# Designing a minibinder against a SUI1 domain-containing protein

An arginine projects from a helix of the target, a SUI1 domain-containing protein from Opisthokonta, offering a binder both a positive charge and a long aliphatic stem. Two lysines flank it, and two more arginines lie on a nearby strand and loop.

Target sequence: MFPSNDVKEDQNILHVRICQQPSRRFLTVVEGIPEENCPMISETLKRKLACRGTHIKNKKTVEFSGDHSYNIKEMLQTLMPGYQIIIHGKK

Starting minibinder, 66 residues: SALLEAIKIRKSDMAVPMMGEYEDLMDEGASKGAIQRIKDKMATHLKNNRQYLNDNIISKIEMYIA

Backbone model:
């Protein structure tokens, strides 16, 4: 039995999920951001994406209004060098 | 320059909440007057600050005020 993963903690991986809110608007949720980086990610990307950005305190998470799944990966790679970016939920 | 980048940051930080307010008012079905007032704010901000705003902000404001 080899539970060999050391990734119980976010090992330089960011997870991007697209959620549809009750208003039919989309939300782009980025999880796994070290808490100290969340304010910088939120403020920088809300400007670059021209959308609202909200740091969800103590959850290593920033949410952005809209579906940004097709352009947020490169921006995250630039801001968090060495991180793997996984886009979930595209169907 | 650092000063120019600070200005771009400040003008973008002013624009993003205006776009969000427009979106909220549209979702709520707010009065045409309230919607027009925020459209006017965005139009004025764009007129005065276009050189400091990135293309995504410019395009979104233009779409909203059209």
């Amino acid at each position: 039995m080899f539970p060999s993963n050391d990734v119980k903690e976010d090992q330089n991986i960011l997870h991007v999920r697209i959620c549809q809110q009750p208003s039919r608007r989309f939300l782009t949720v980025v999880e796994g951001i070290p808490e100290e980086n969340c304010p910088m990610i939120s403020e920088t990307l809300k400007r670059k994406l021209a959308c609202r950005g909200t740091h969800i305190k103590n959850k290593k998470t920033v949410e952005f209004s809209g579906d940004h799944s097709y352009n947020i990966k490169e921006m995250l790679q630039t801001l968090m060098p060495g991180y793997q970016i996984i886009i979930h939920g595209k169907k | 320059s650092a000063l120019l980048e600070a200005i771009k940051i400040r003008k973008s930080d002013m624009a993003v909440p205006m776009m969000g307010e427009y979106e909220d008012l549209m979702d709520e079905g707010a009065s045409k007057g309230a919607i027009q007032r925020i459209k006017d704010k965005m139009a004025t901000h764009l007129k005065n600050n276009r050189q400091y705003l990135n293309d995504n902000i410019i395009s979104k404001i233009e779409m909203y005020i059209a």

The helical arginine is target R47, met by binder I9, S12 and D13 on helix 1. Farther along that helix, binder E23, D24 and D27 face target R25 and R52. Binder N54, N56 and K60 hydrogen-bond to the target backbone at R47, K48 and A50, respectively.

All structures and outcomes here are model predictions, untested by experiment. Each variant carries mutations in the binder and is compared with the reference, the best design up to that point.

## Around the target helix

The first variant changes D to K at position 13, which is predicted to be severely damaging. Binder D13 forms a salt bridge with target R47, although it also lies near the acidic target E43. Lysine might suit E43, but it brings a positive charge up to R47, a likely reason why no reliable bound arrangement emerges.

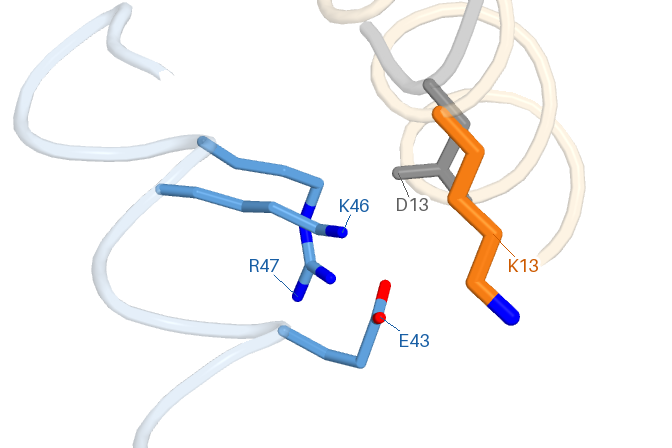
D to K at position 13 beside target E43, K46 and R47, with the old side chain gray, the new one orange and target residues blue. Only one of the repeated predictions is pictured each time, with dashes for its possible hydrogen bonds; the text goes by what most predictions agree on, which may be fewer bonds.

Combining I to D at position 9 with E to N at position 21 is computed to be favorable. Binder D9 keeps the isoleucine's packing against target R47 and adds a salt bridge, while N21 grazes target R52 where E21 had no steady contact. Elsewhere, binder D24 gains a salt bridge to target R25, and binder K60 loses its packing against target A50. Better charge matching is a plausible cause, though neither mutation can be credited alone. Both enter the reference.

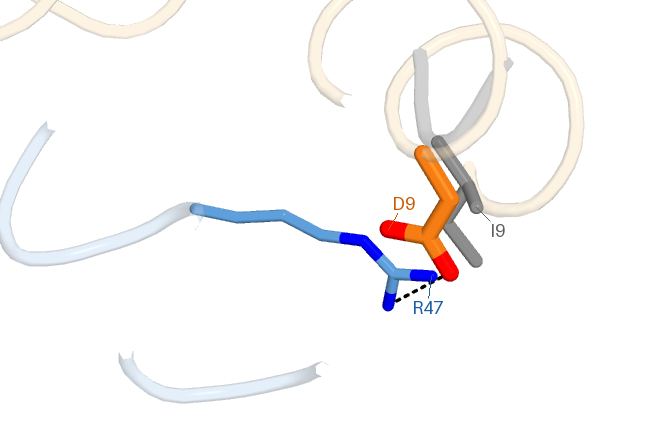
I to D at position 9, with target R47.

D to E at position 9, together with K to R at position 60, is expected to reduce affinity sharply. Binder E9 still packs and pairs with target R47, and R60 keeps the hydrogen bond to the backbone of target A50. Both side chains grow while retaining their charge, and the contacts do not explain the loss.

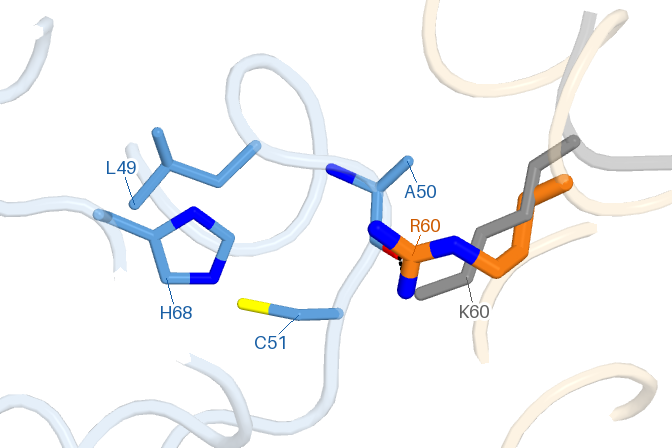
K to R at position 60, with target L49, A50, C51 and H68.

For D to E at position 13 with E to A at position 23, the predicted effect is strongly negative. In the reference, these residues form salt bridges with target R47 and R25, respectively; the variant cannot be placed with confidence. Lengthening one acid and removing the other may disturb both pairings.

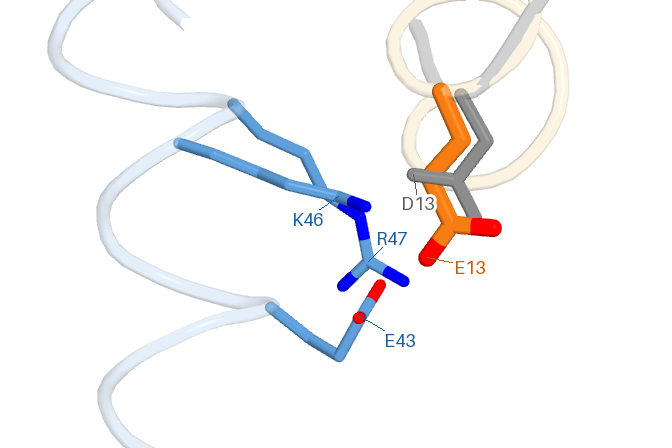
D to E at position 13, overlaid on the reference pose near target E43, K46 and R47.

M to Q at position 19 plus N to K at position 54 is computed to be highly unfavorable. Binder M19 rests against target A50, and the loop residue N54 bonds to the backbone of target R47. The variant has no dependable binding geometry, perhaps because it makes a nonpolar contact polar while adding positive charge beside a basic helix.

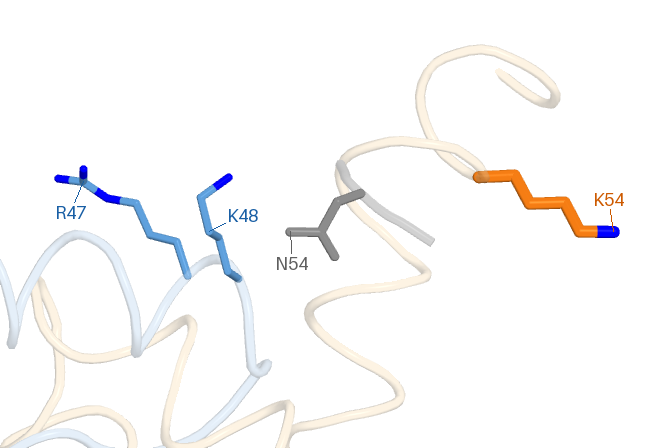
N to K at position 54, overlaid on the reference pose near target R47 and K48.

## Facing the target's loop and strand

Changing V to R at position 16 is predicted to diminish binding greatly. The valine lightly touches target K46, C51 and R52, whereas arginine yields no convincing complex. A large cation probably fits poorly between two basic target residues.

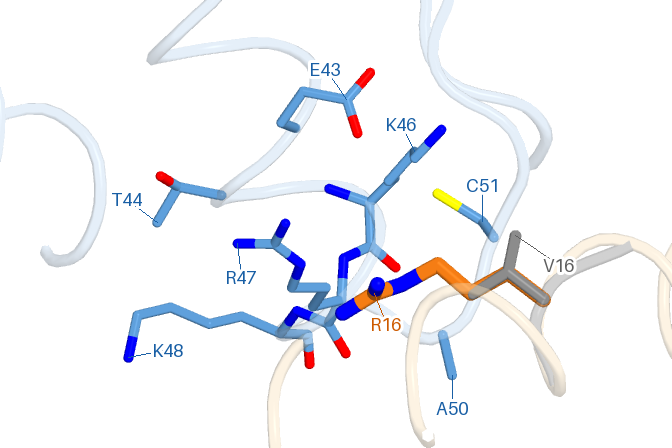
V to R at position 16, overlaid on the reference pose with nearby target residues including K46, R47 and C51.

G to Q at position 20 has a large negative predicted effect. Binder G20 makes a backbone hydrogen bond with target R52, and with glutamine the binder's placement becomes uncertain. Because glycine has no side chain, it may permit a close approach that glutamine obstructs.

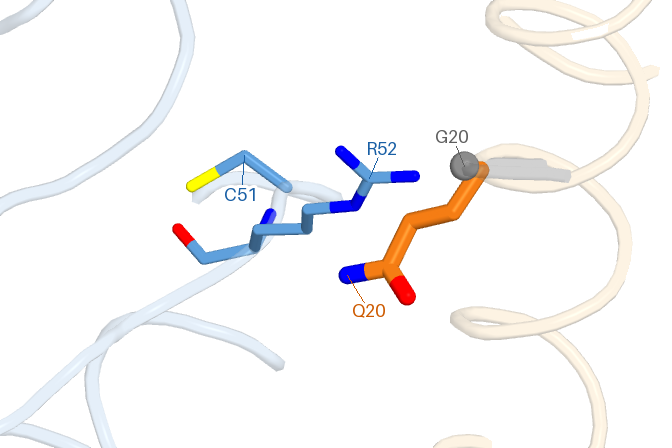
G to Q at position 20, with target C51 and R52.

The mutation E to G at position 23 is expected to reduce affinity substantially. It removes the carboxylate that pairs with target R25, and no trustworthy pose remains. Besides losing the charge, the binder may suffer from glycine's tendency to loosen a helix.

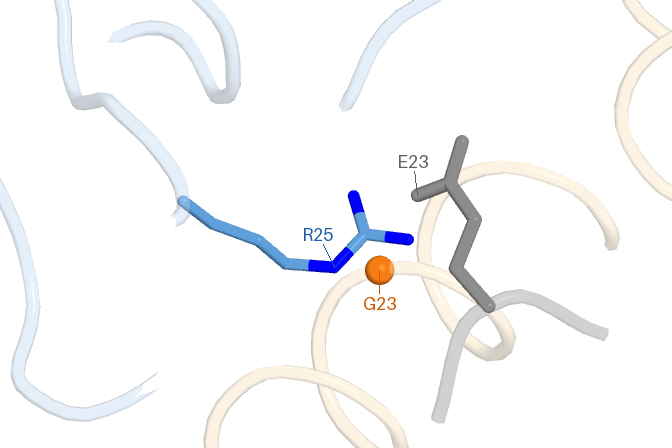
E to G at position 23, with target R25.

One residue along, D to A at position 24 is predicted to be very damaging. Binder D24 bridges to both target R25 and R52, and without it the complex is poorly defined. Alanine suits helices well, so the missing salt bridges are the likelier cause.

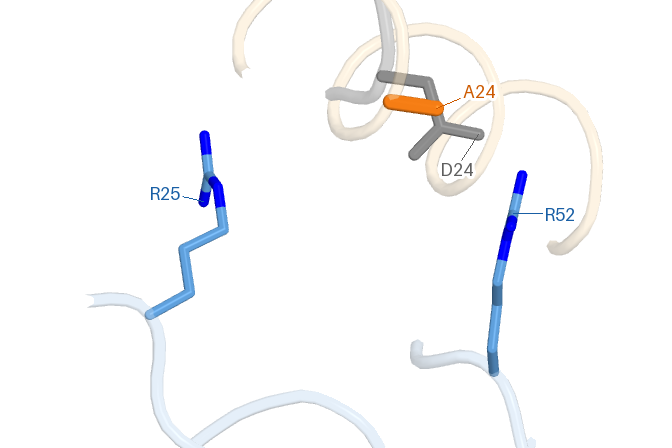
D to A at position 24, with target R25 and R52.

A variant carrying E to Q at position 23 and N to H at position 54 is computed to be strongly unfavorable. Glutamine keeps the shape of binder E23 but cannot form its salt bridge with target R25. Histidine may not reproduce the bond from binder N54 to the backbone of target R47. Docking is uncertain, and the two effects cannot be separated.

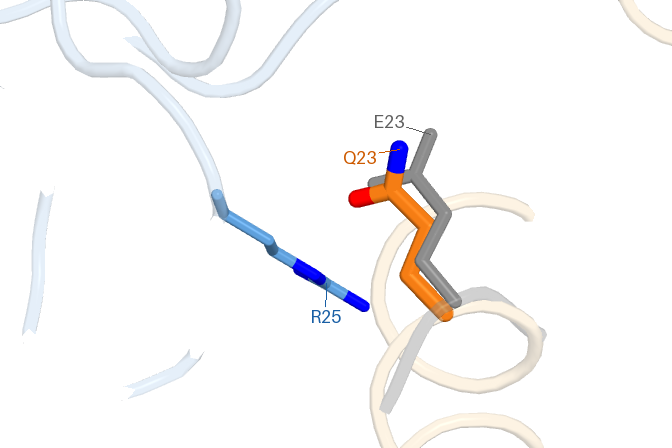
E to Q at position 23, overlaid on the reference pose near target R25.

When E to Q at position 23 is paired with D to S at position 27, the predicted effect is again strongly negative. Both original acids form salt bridges with target R25. Neutralizing them leaves that arginine with fewer partners, which may explain the lack of a reliable pose.

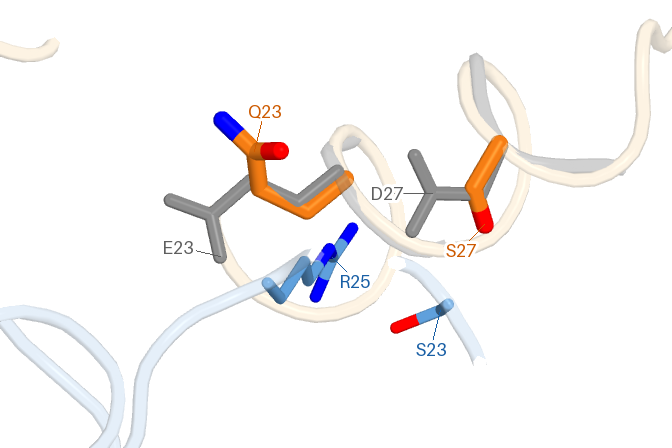
E to Q at position 23 and D to S at position 27, overlaid on the reference pose near target S23 and R25.

On its own, E to A at position 23 is predicted to diminish binding markedly. The salt bridge to target R25 is lost, as is any well-defined placement. Since helix-friendly alanine fails as glycine does, the glutamate side chain itself appears to matter.

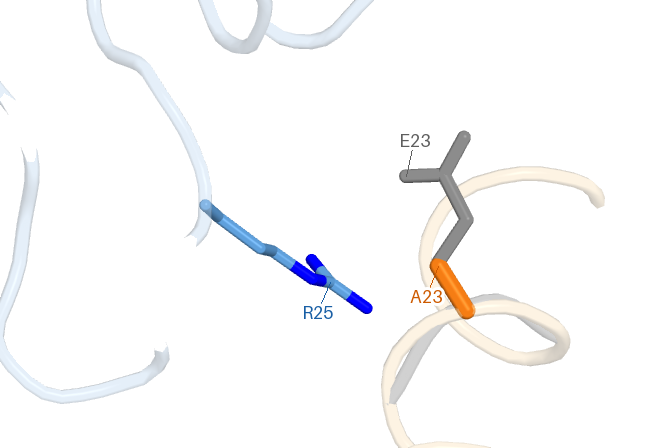
E to A at position 23, overlaid on the reference pose near target R25.

D to L at position 27 with I to T at position 57 is expected to reduce affinity greatly. Binder L27 exchanges a salt bridge to target R25 for packing against target S23 and R25. On helix 3, binder I57 packs against target A50, whereas the smaller, polar T57 only skims target R47 and A50. Either change could be responsible.

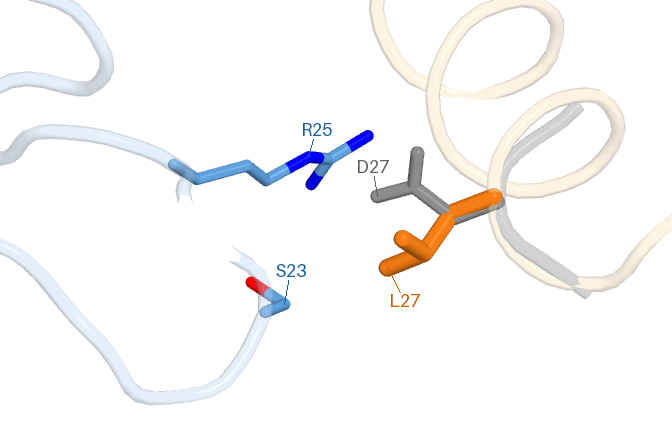
D to L at position 27, with target S23 and R25.

D to H at position 27 is predicted to be advantageous. The salt bridge gives way to packing against target R25 and a hydrogen bond to the backbone of target S23. Histidine's flat, polar ring can serve both roles, and binder E23 and D24 may already supply enough negative charge here. H27 joins the reference.

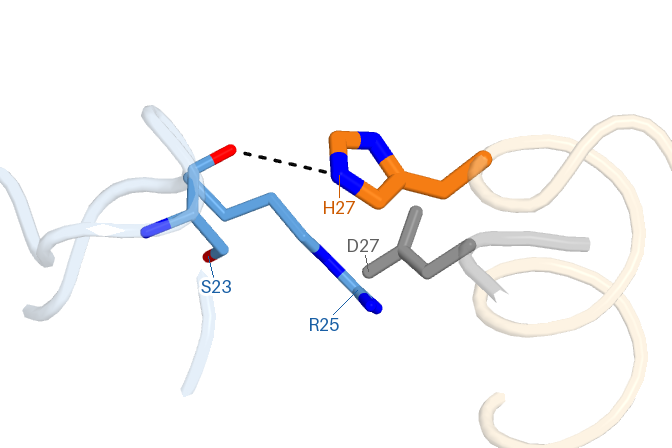
D to H at position 27, with target S23 and R25.

## Between the target's helix and loop

V to I at position 16 is predicted to boost binding. In the current reference, valine packs against target R52; isoleucine, one carbon larger, reaches target K46 and R47 as well. Binder D13 also gains a salt bridge to target K46. The added bulk probably fills space between the aliphatic stems of these basic residues, and I16 is carried forward.

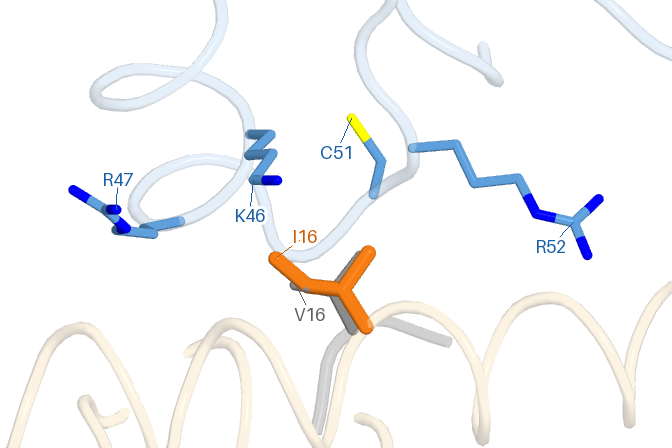
V to I at position 16, with target K46, R47, C51 and R52.

I to P at position 16 is computed to be highly unfavorable. The isoleucine's packing against target K46, R47 and R52 is given up, and no credible complex results. Proline lacks a backbone amide hydrogen and may also distort helix 1.

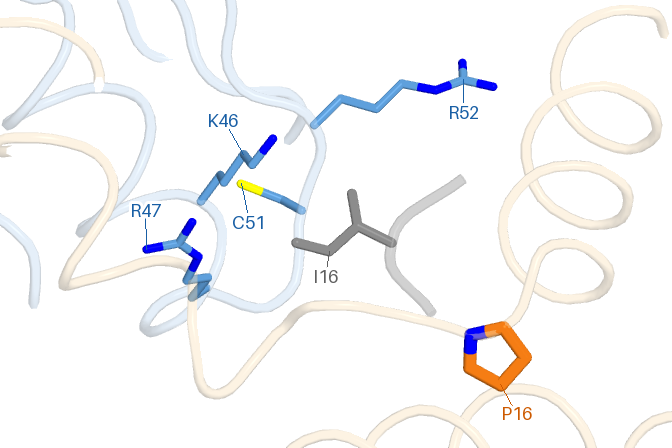
I to P at position 16, overlaid on the reference pose near target K46, R47, C51 and R52.

For D to E at position 9 with E to Q at position 23, the predicted effect is negative. Binder E9 retains the packing and salt bridge with target R47, position 23 only brushes target R25 before and after, and binder N56 gains packing against target A50. These contacts offer no clear explanation, although losing a negative charge could weaken longer-range attraction.

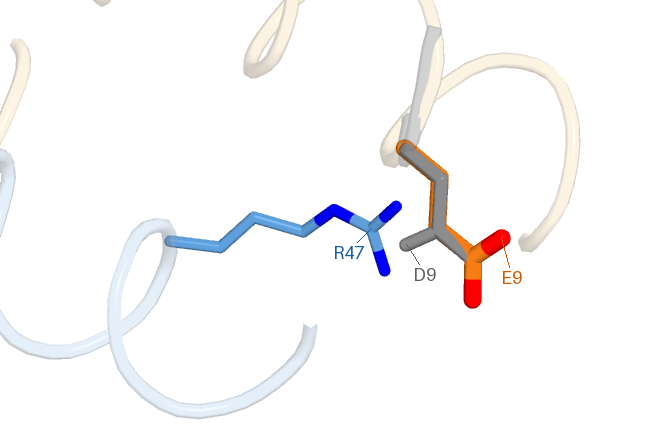
D to E at position 9, with target R47.

I to A at position 16 alongside N to Q at position 56 is predicted to be severely damaging. Alanine is probably too short to pack against target K46, R47 and R52, while the longer glutamine may misplace the amide that bonds to the backbone of target K48. The binder finds no dependable position, and neither mutation can be blamed alone.

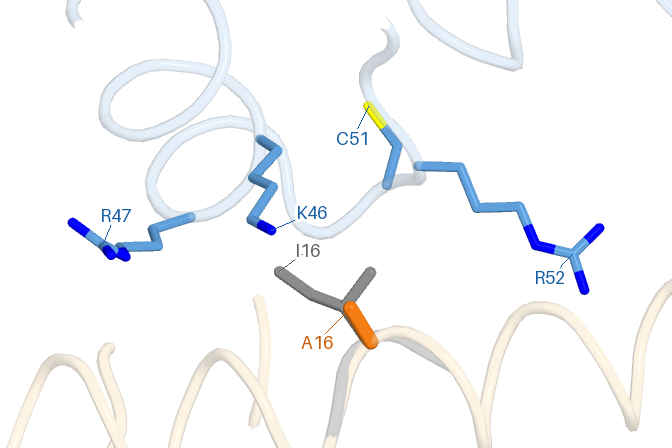
I to A at position 16, overlaid on the reference pose near target K46, R47, C51 and R52.

## The whole interface

The best design carries I to D at position 9, V to I at position 16, E to N at position 21 and D to H at position 27. It is computed to be far more favorable than the start, with a confidently modelled interface.

Final sequence: SALLEAIKDRKSDMAIPMMGNYEDLMHEGASKGAIQRIKDKMATHLKNNRQYLNDNIISKIEMYIA

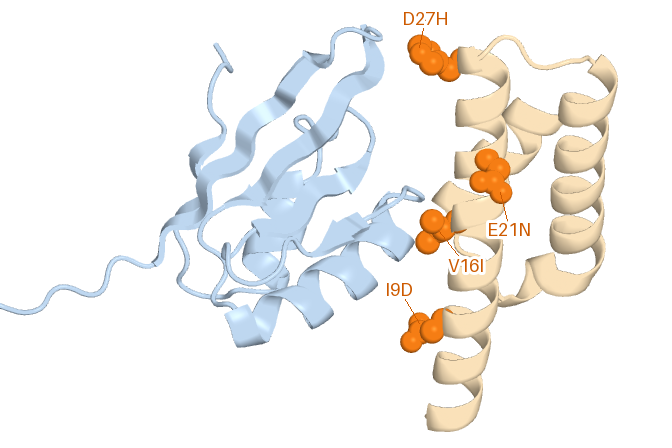
The final complex, with the target pale blue, the binder pale orange and side chains that differ from the start as orange spheres.

The predictions favor an acidic face on binder helix 1: D9 for target R47, D13 for target K46 and R47, and D24 for target R25 and R52. They also favor keeping binder E23, despite its slight final contact. Among these acids belong uncharged residues of suitable size: isoleucine at position 16 against the basic side chains, and glycine at position 20 beside the target loop. In the final model, binder N21 hydrogen-bonds to target R52, and the ring of binder H27 packs against target S23 and R25.

Nonpolar binder M19 and I57 cover target A50, while polar binder N54, N56 and K60 hold the target backbone, although these positions are only ever mutated in pairs. The predictions argue against positive charge at positions 13 and 16, proline at 16, a bulky side chain at 20, and removal of the acids at 23 and 24.